The target was a UspA domain-containing protein from Staphylococcaceae.

Target sequence: MYKKILLAYDFDNSFNNVPKELENLTNGVENAEVTVFNVIPESELETSVRYDNKHFEDLANEKNEVLSPFIQQLEALDLTVTVKFSAGYIKQAILTEVKENAYDIIVMSNTREKSDIKNILGNVTHKIASNVDIPVLIVN

Starting nanobody sequence, numbered sequentially along the chain: QVQLQESGGGLVQPGGSLRLSCAASGSIFSLYSLGWYRQPPGKQREWVATILSNGFTFYADSVKGRFAISRDNAKNTVYLQMNDLKPEDTAVYYCNAYVNKVDSWGQGTQVTVSS

The predicted pose of the binder on its target:
Amino acid sequence: MYKKILLAYDFDNSFNNVPKELENLTNGVENAEVTVFNVIPESELETSVRYDNKHFEDLANEKNEVLSPFIQQLEALDLTVTVKFSAGYIKQAILTEVKENAYDIIVMSNTREKSDIKNILGNVTHKIASNVDIPVLIVN
Amino acid sequence: QVQLQESGGGLVQPGGSLRLSCAASGSIFSLYSLGWYRQPPGKQREWVATILSNGFTFYADSVKGRFAISRDNAKNTVYLQMNDLKPEDTAVYYCNAYVNKVDSWGQGTQVTVSS
């Protein structure tokens, strides 16, 4: 039974199949909790501060607004949703989050939203699975 | 609003080091994004370094590898360790704190790098 779920969200992949899989994963679990976790890259932070006087909080608020329809989908499934932003490198930020907080499972998407760029997510997914002691679910 | 006070500036020779401190008054220091900016003589203020509330740091290209920003939440203080100083680092250095869309600024401390 998975009660505390870390959903590693990124804006370059499709998460259209994730709500259904989260519903299946949490079927029969009272008060299942999903943390939607997004990592803002260093390069984006640097550019925003240097050129736009836009800080981490500003970027996180903007991204939270973009996430709102997706969060509403998850809440409609009676999931308790928390959105959390971090900064830096995706792999290290996820590993740090899992180390510092008690999660039952990590959920990731393997469905590209944009272009024919090669699947870099496979490398990050492999690194995460090799370095954590909890299950990793990859939604296609 | 938070009030900020910089200290630790001074005259130093090229290749030398200085450590700047910025003491903050007010509550909720641990929630702030903290930064250092500098204004070289006759130029506009430029960003130097930022440390986020979660401890993540990032730097302007001109100071990477030479400067290190850190914070001590127990003392409500942010630091800038400046190593391998060069004449082009001469500036008034300003501390910045940002939270809830509000920037707060210190009054600045002079750093002069000269033979």

Every structure and binding outcome described here was predicted by computation, and none was measured.

## Round 1: Asn100→Ser

Once Asn100→Ser was in the binder's CDR3 loop, predicted affinity was essentially unchanged. Neither asparagine nor the smaller serine made a consistent contact with the target. The starting design remained the template, the best design so far, on which the next substitution was made.

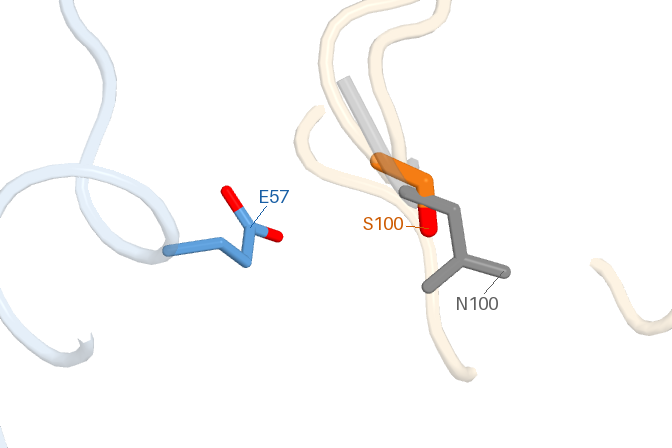
Asn100→Ser and target Glu57, with the old side chain in gray, the new one in orange and the target in blue. Here and below, any dashes link polar atoms that lie close in one sampled model; a bond that most other predictions lack is treated as absent in the text.

## Round 2: Tyr98→Trp

With Tyr98→Trp in CDR3, the binder was predicted to bind much more loosely. Tyrosine had packed against target His55 and Asp58 and hydrogen-bonded to Asp58, whereas the variant could not be placed reliably on the target. Tryptophan is aromatic but larger and lacks the hydroxyl, so either shape or hydrogen bonding may have suffered. Tyr98 was kept.

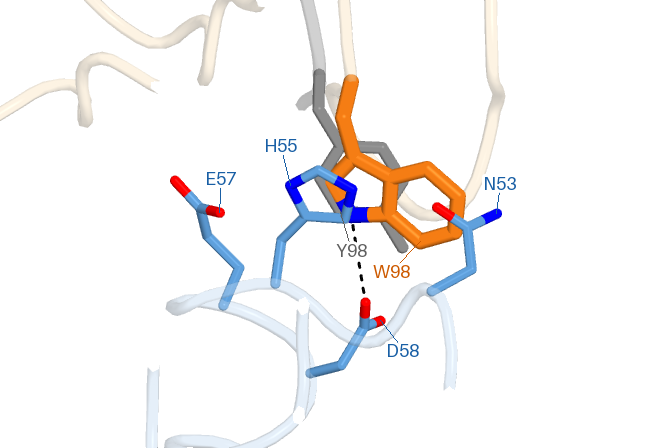
Tyr98→Trp with target Asn53, His55, Glu57 and Asp58.

## Round 3: Phe56→Arg

Under the Phe56→Arg substitution in the binder's CDR2, the modelled interaction was strongly disfavoured. The phenyl ring had rested against target Glu42, Leu45, Ala87 and Gly88; with arginine, no dependable binding arrangement emerged. Although arginine can pair with glutamate, it was probably a poor replacement for a flat hydrophobic ring on this partly nonpolar surface. The template was unchanged.

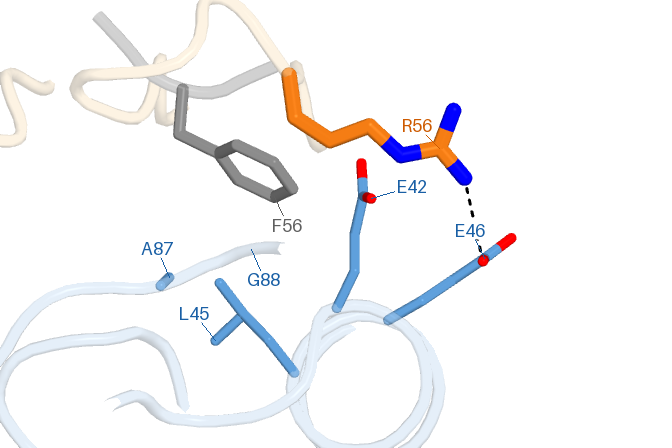
Binder Phe56→Arg with target Glu42, Leu45, Glu46, Ala87 and Gly88.

## Round 4: Tyr98→Arg

Once Tyr98→Arg was introduced, the nanobody became a far weaker binder in the prediction. The tyrosine's contacts with target His55 and Asp58 gave way to an uncertain placement of the whole binder. A positive charge near Asp58 apparently could not make up for the ring and its hydrogen bond, and tyrosine stayed.

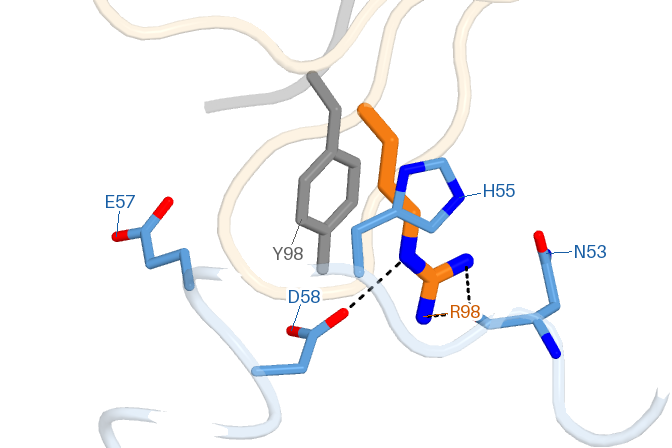
Tyr98→Arg with target Asn53, His55, Glu57 and Asp58.

## Round 5: Asn100→Asp

Once Asn100→Asp was in the sequence, computed affinity was much lower. Binder Asn100 had no stable contact to lose, yet the variant no longer docked convincingly. Because neutral serine had been tolerated, the likely cause was the added negative charge near target Glu57. The substitution was discarded.

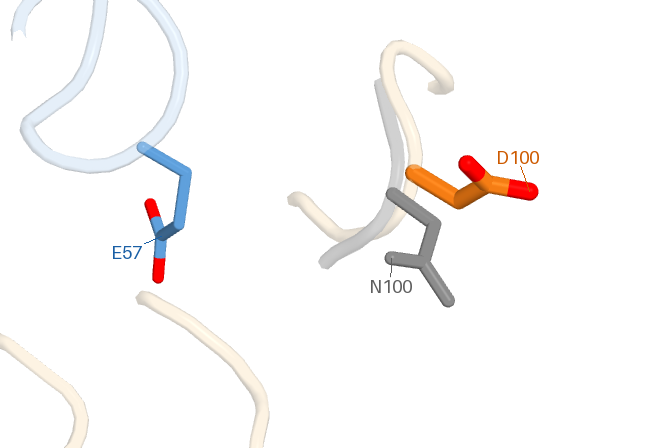
Asn100→Asp with target Glu57.

## Round 6: Asn54→Asp

With Asn54→Asp in CDR2, the binder was predicted to bind the target more tightly. Asparagine had only grazed target Ser86, and aspartate made no persistent contact, so the contacts did not explain the gain. This variant became the template.

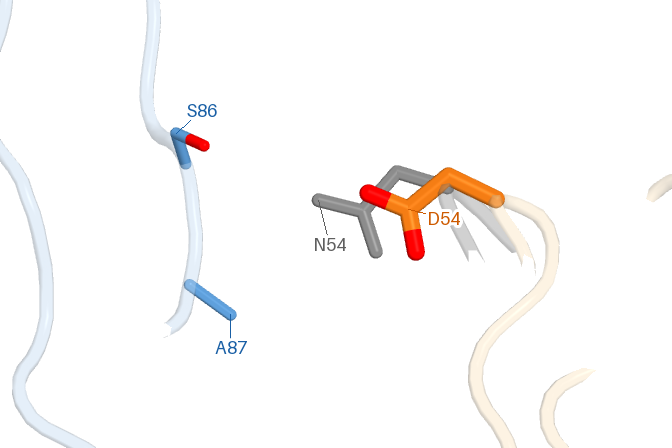
Asn54→Asp with target Ser86 and Ala87.

## Round 7: Phe56→Ala

Under the binder's Phe56→Ala substitution, interaction with the target was predicted to be heavily disfavoured. Alanine removed the ring that had covered target Glu42, Leu45, Ala87 and Gly88, and the complex could not be modelled with confidence. A methyl group, though nonpolar, was presumably too small to span this patch. The template kept its phenylalanine.

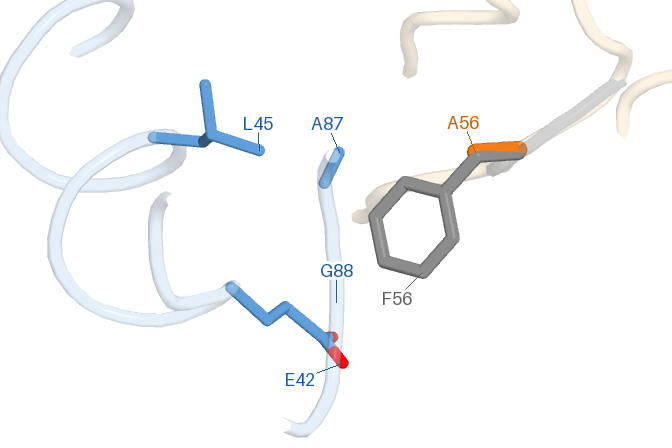
Binder Phe56→Ala, overlaid on the template's pose, with target Glu42, Leu45, Ala87 and Gly88.

## Round 8: Thr50→Asp

Once Thr50→Asp was introduced in CDR2, the design became a weaker binder by prediction. Threonine had lightly touched target Val49, and aspartate brushed both Val49 and His55 without gaining a hydrogen bond or salt bridge. A charge beside valine may have lost favourable contact with water and received little in return. Thr50 was retained.

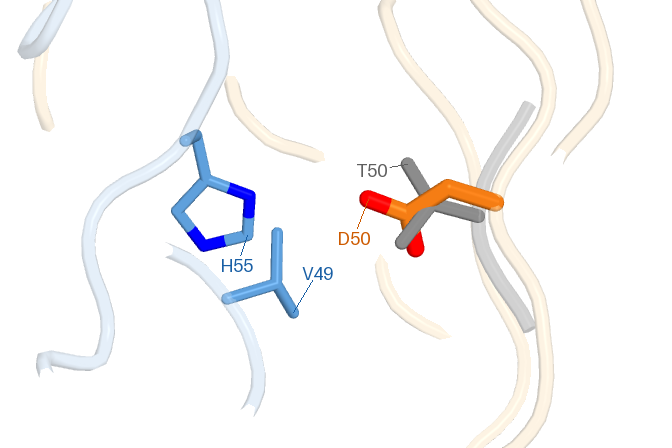
Thr50→Asp with target Val49 and His55.

## Round 9: Tyr98→Ser

With Tyr98→Ser in the sequence, expected affinity was far lower. In the current template, the tyrosine lay against target His55, Glu57 and Asp58 and hydrogen-bonded to Asp58. The serine variant had no well-defined position on the target, suggesting that a hydroxyl was insufficient without the ring's reach and packing surface. It was not carried forward.

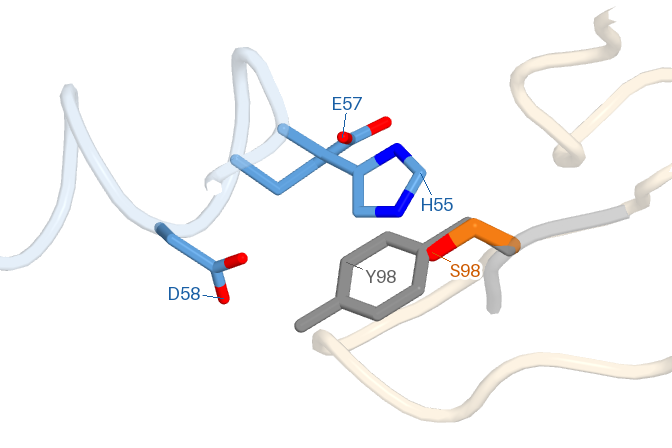
Tyr98→Ser, overlaid on the template's pose, with target His55, Glu57 and Asp58.

## Round 10: Leu52→Gly

Once Leu52→Gly was made in CDR2, the binder was predicted to bind about as before. Leucine had leaned on the target's own Phe56, while glycine made no lasting contact. Elsewhere, binder Ser33 exchanged its hydrogen bond to target Glu57 for packing and a hydrogen bond with target His55, and binder Asp103 switched its hydrogen bond from His55 to target Asn53. These rearrangements may have offset the lost packing. With no clear gain, the template kept Leu52.

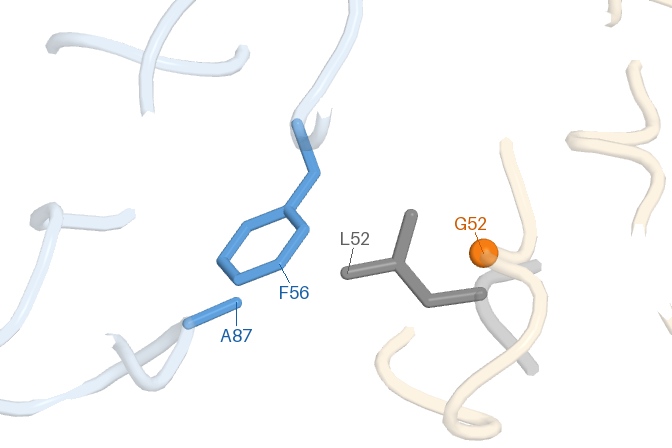
Leu52→Gly with target Phe56 and Ala87.

## Round 11: Asp103→Thr

Under the Asp103→Thr substitution in CDR3, the computed interaction was strongly disfavoured. Aspartate had hydrogen-bonded to target His55, but the threonine variant yielded no trustworthy model of the complex. A neutral, branched side chain was plausibly a poorer partner for the histidine than a carboxylate. Asp103 stayed in place.

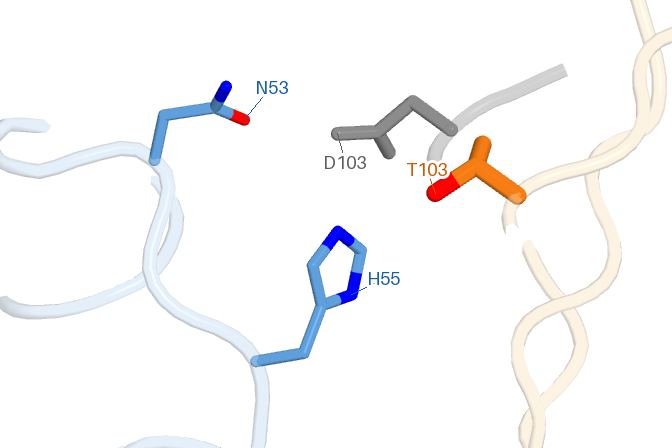
Asp103→Thr with target Asn53 and His55.

## Round 12: Tyr98→Gly

Once Tyr98→Gly was introduced, the nanobody was predicted to become a much weaker binder. Tyrosine's packing against target His55, Glu57 and Asp58 and its hydrogen bond were reduced to glancing contacts with His55 and Asp58. The binder also shifted: its Ser33 lost the hydrogen bond to target Glu57, its Leu52 left target Phe56, and its Phe56 left target Ala87. Tyr98 thus appeared to help position the other loops as well, and it was retained.

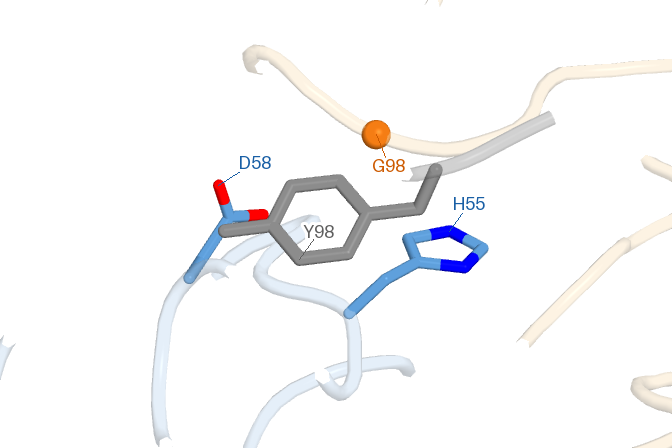
Tyr98→Gly, with the template overlaid on the variant's pose, beside target His55 and Asp58.

## Round 13: Phe56→His

Once Phe56→His was in the binder, predicted affinity was much lower. Histidine hydrogen-bonded to target Glu42 and still packed against Ala87, but lacked phenylalanine's packing against Glu42, Leu45 and Gly88. Taken with the arginine and alanine results, this suggested that broad hydrophobic coverage mattered more here than an added polar bond. The template did not change.

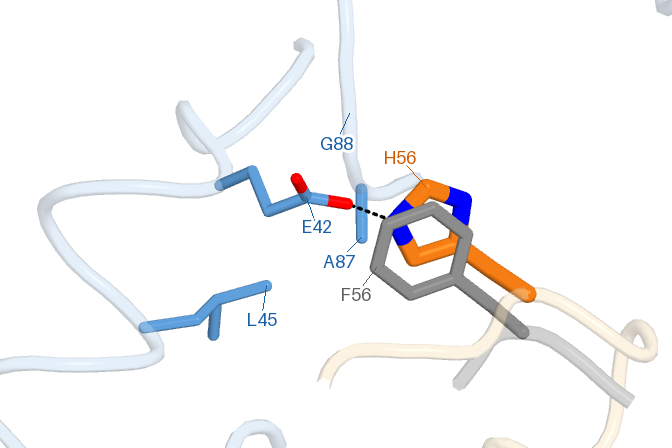
Binder Phe56→His with target Glu42, Leu45, Ala87 and Gly88.

## Round 14: Asp103→Gln

With Asp103→Gln, the binder was expected to hold the target far more loosely. The hydrogen bond to target His55 was replaced by marginal contacts with Asn53 and His55. Target Glu57 gained a hydrogen bond to the backbone of binder Asn100 but lost the one to binder Ser33. As with threonine, a neutral polar group seemed unable to stand in for the short, charged aspartate, which was kept.

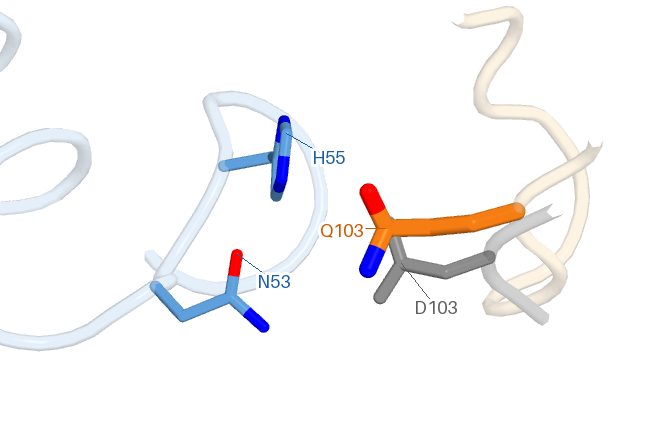
Asp103→Gln with target Asn53 and His55.

## Round 15: Lys101→Gly

Under the Lys101→Gly substitution in CDR3, the predicted interaction was sharply disfavoured. Lysine had only skimmed target Asn61, yet the variant could not be positioned with any certainty. So slight a contact did not account for the loss; removal of a positive charge or greater loop flexibility may have contributed. Lys101 was retained.

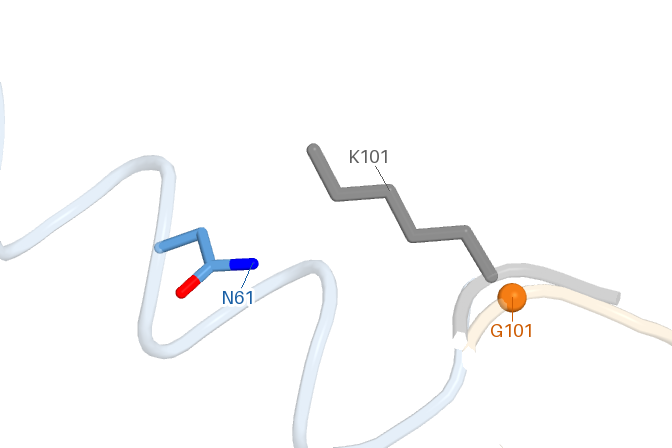
Lys101→Gly with target Asn61.

## Round 16: Val99→Arg

Once Val99→Arg was introduced in CDR3, the nanobody became a tighter binder in the prediction. Valine had made no regular contact, whereas arginine just reached target Glu57. The backbone of binder Asn100 gained a hydrogen bond to Glu57, while binder Ser33 lost its hydrogen bond to that residue and binder Tyr98 no longer packed against it.

The same exchange of hydrogen bonds had accompanied the unfavourable Asp103→Gln, so it was unlikely to explain the gain alone. Added positive charge near target Glu57 and Asp58 may have helped, although arginine formed no salt bridge. The substitution was carried forward.

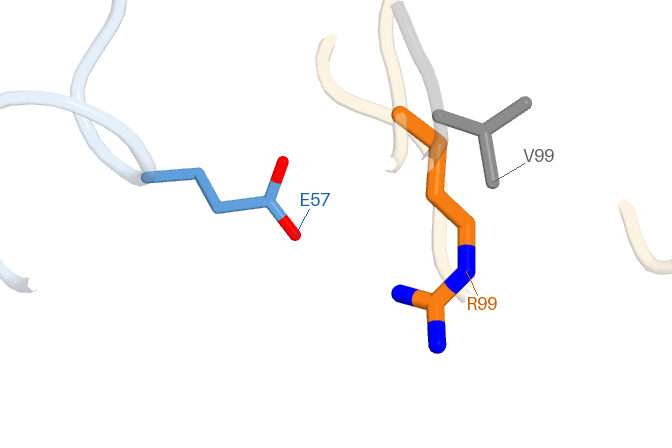
Val99→Arg with target Glu57.

## Final design and target preferences

The best design combined Asn54→Asp/Val99→Arg and was predicted to bind far better than the starting nanobody, with moderate confidence in its modelled interface.

Final sequence: QVQLQESGGGLVQPGGSLRLSCAASGSIFSLYSLGWYRQPPGKQREWVATILSDGFTFYADSVKGRFAISRDNAKNTVYLQMNDLKPEDTAVYYCNAYRNKVDSWGQGTQVTVSS

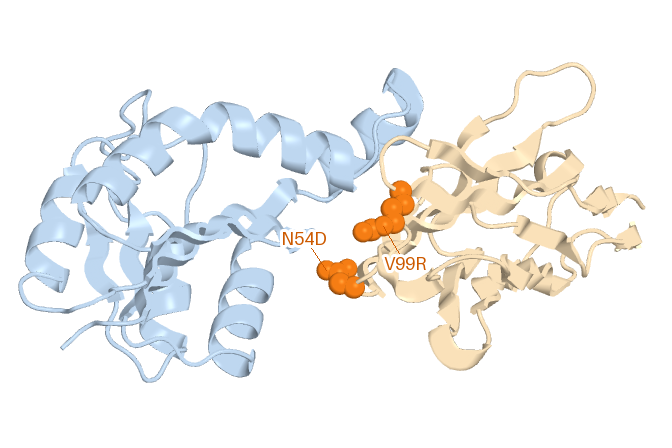
The whole final complex, with the target in pale blue, the binder in pale orange and the side chains introduced by Asn54→Asp/Val99→Arg as orange spheres.

The predictions favoured a binder anchored by aromatic side chains. Binder Phe56 covered target Glu42, Leave45-side helix surface at Leu45, and Ala87 and Gly88, and this position appeared to need a hydrophobic ring, since arginine, alanine and histidine all fared far worse. Binder Tyr98 packed against target His55 and Asp58 and hydrogen-bonded to Asp58, a combination that tryptophan, arginine, serine and glycine did not replace. Binder Trp47 and Phe58 packed on the target helix bearing Glu46 and Val49, and Glu46 formed a salt bridge with binder Lys64 while lying near the like-charged binder Asp61. Those four binder positions were never varied, so their preferences remained unknown.

Around the anchors, the predictions favoured aspartate at binder positions 54 and 103, arginine at 99, lysine at 101 and a neutral residue at 100, whose backbone bonded to target Glu57. The side chain of binder Leu52 appeared dispensable. They argued against aspartate at binder positions 50 and 100, threonine or glutamine at 103, glycine at 101, and every tested replacement of the binder's Phe56 or Tyr98.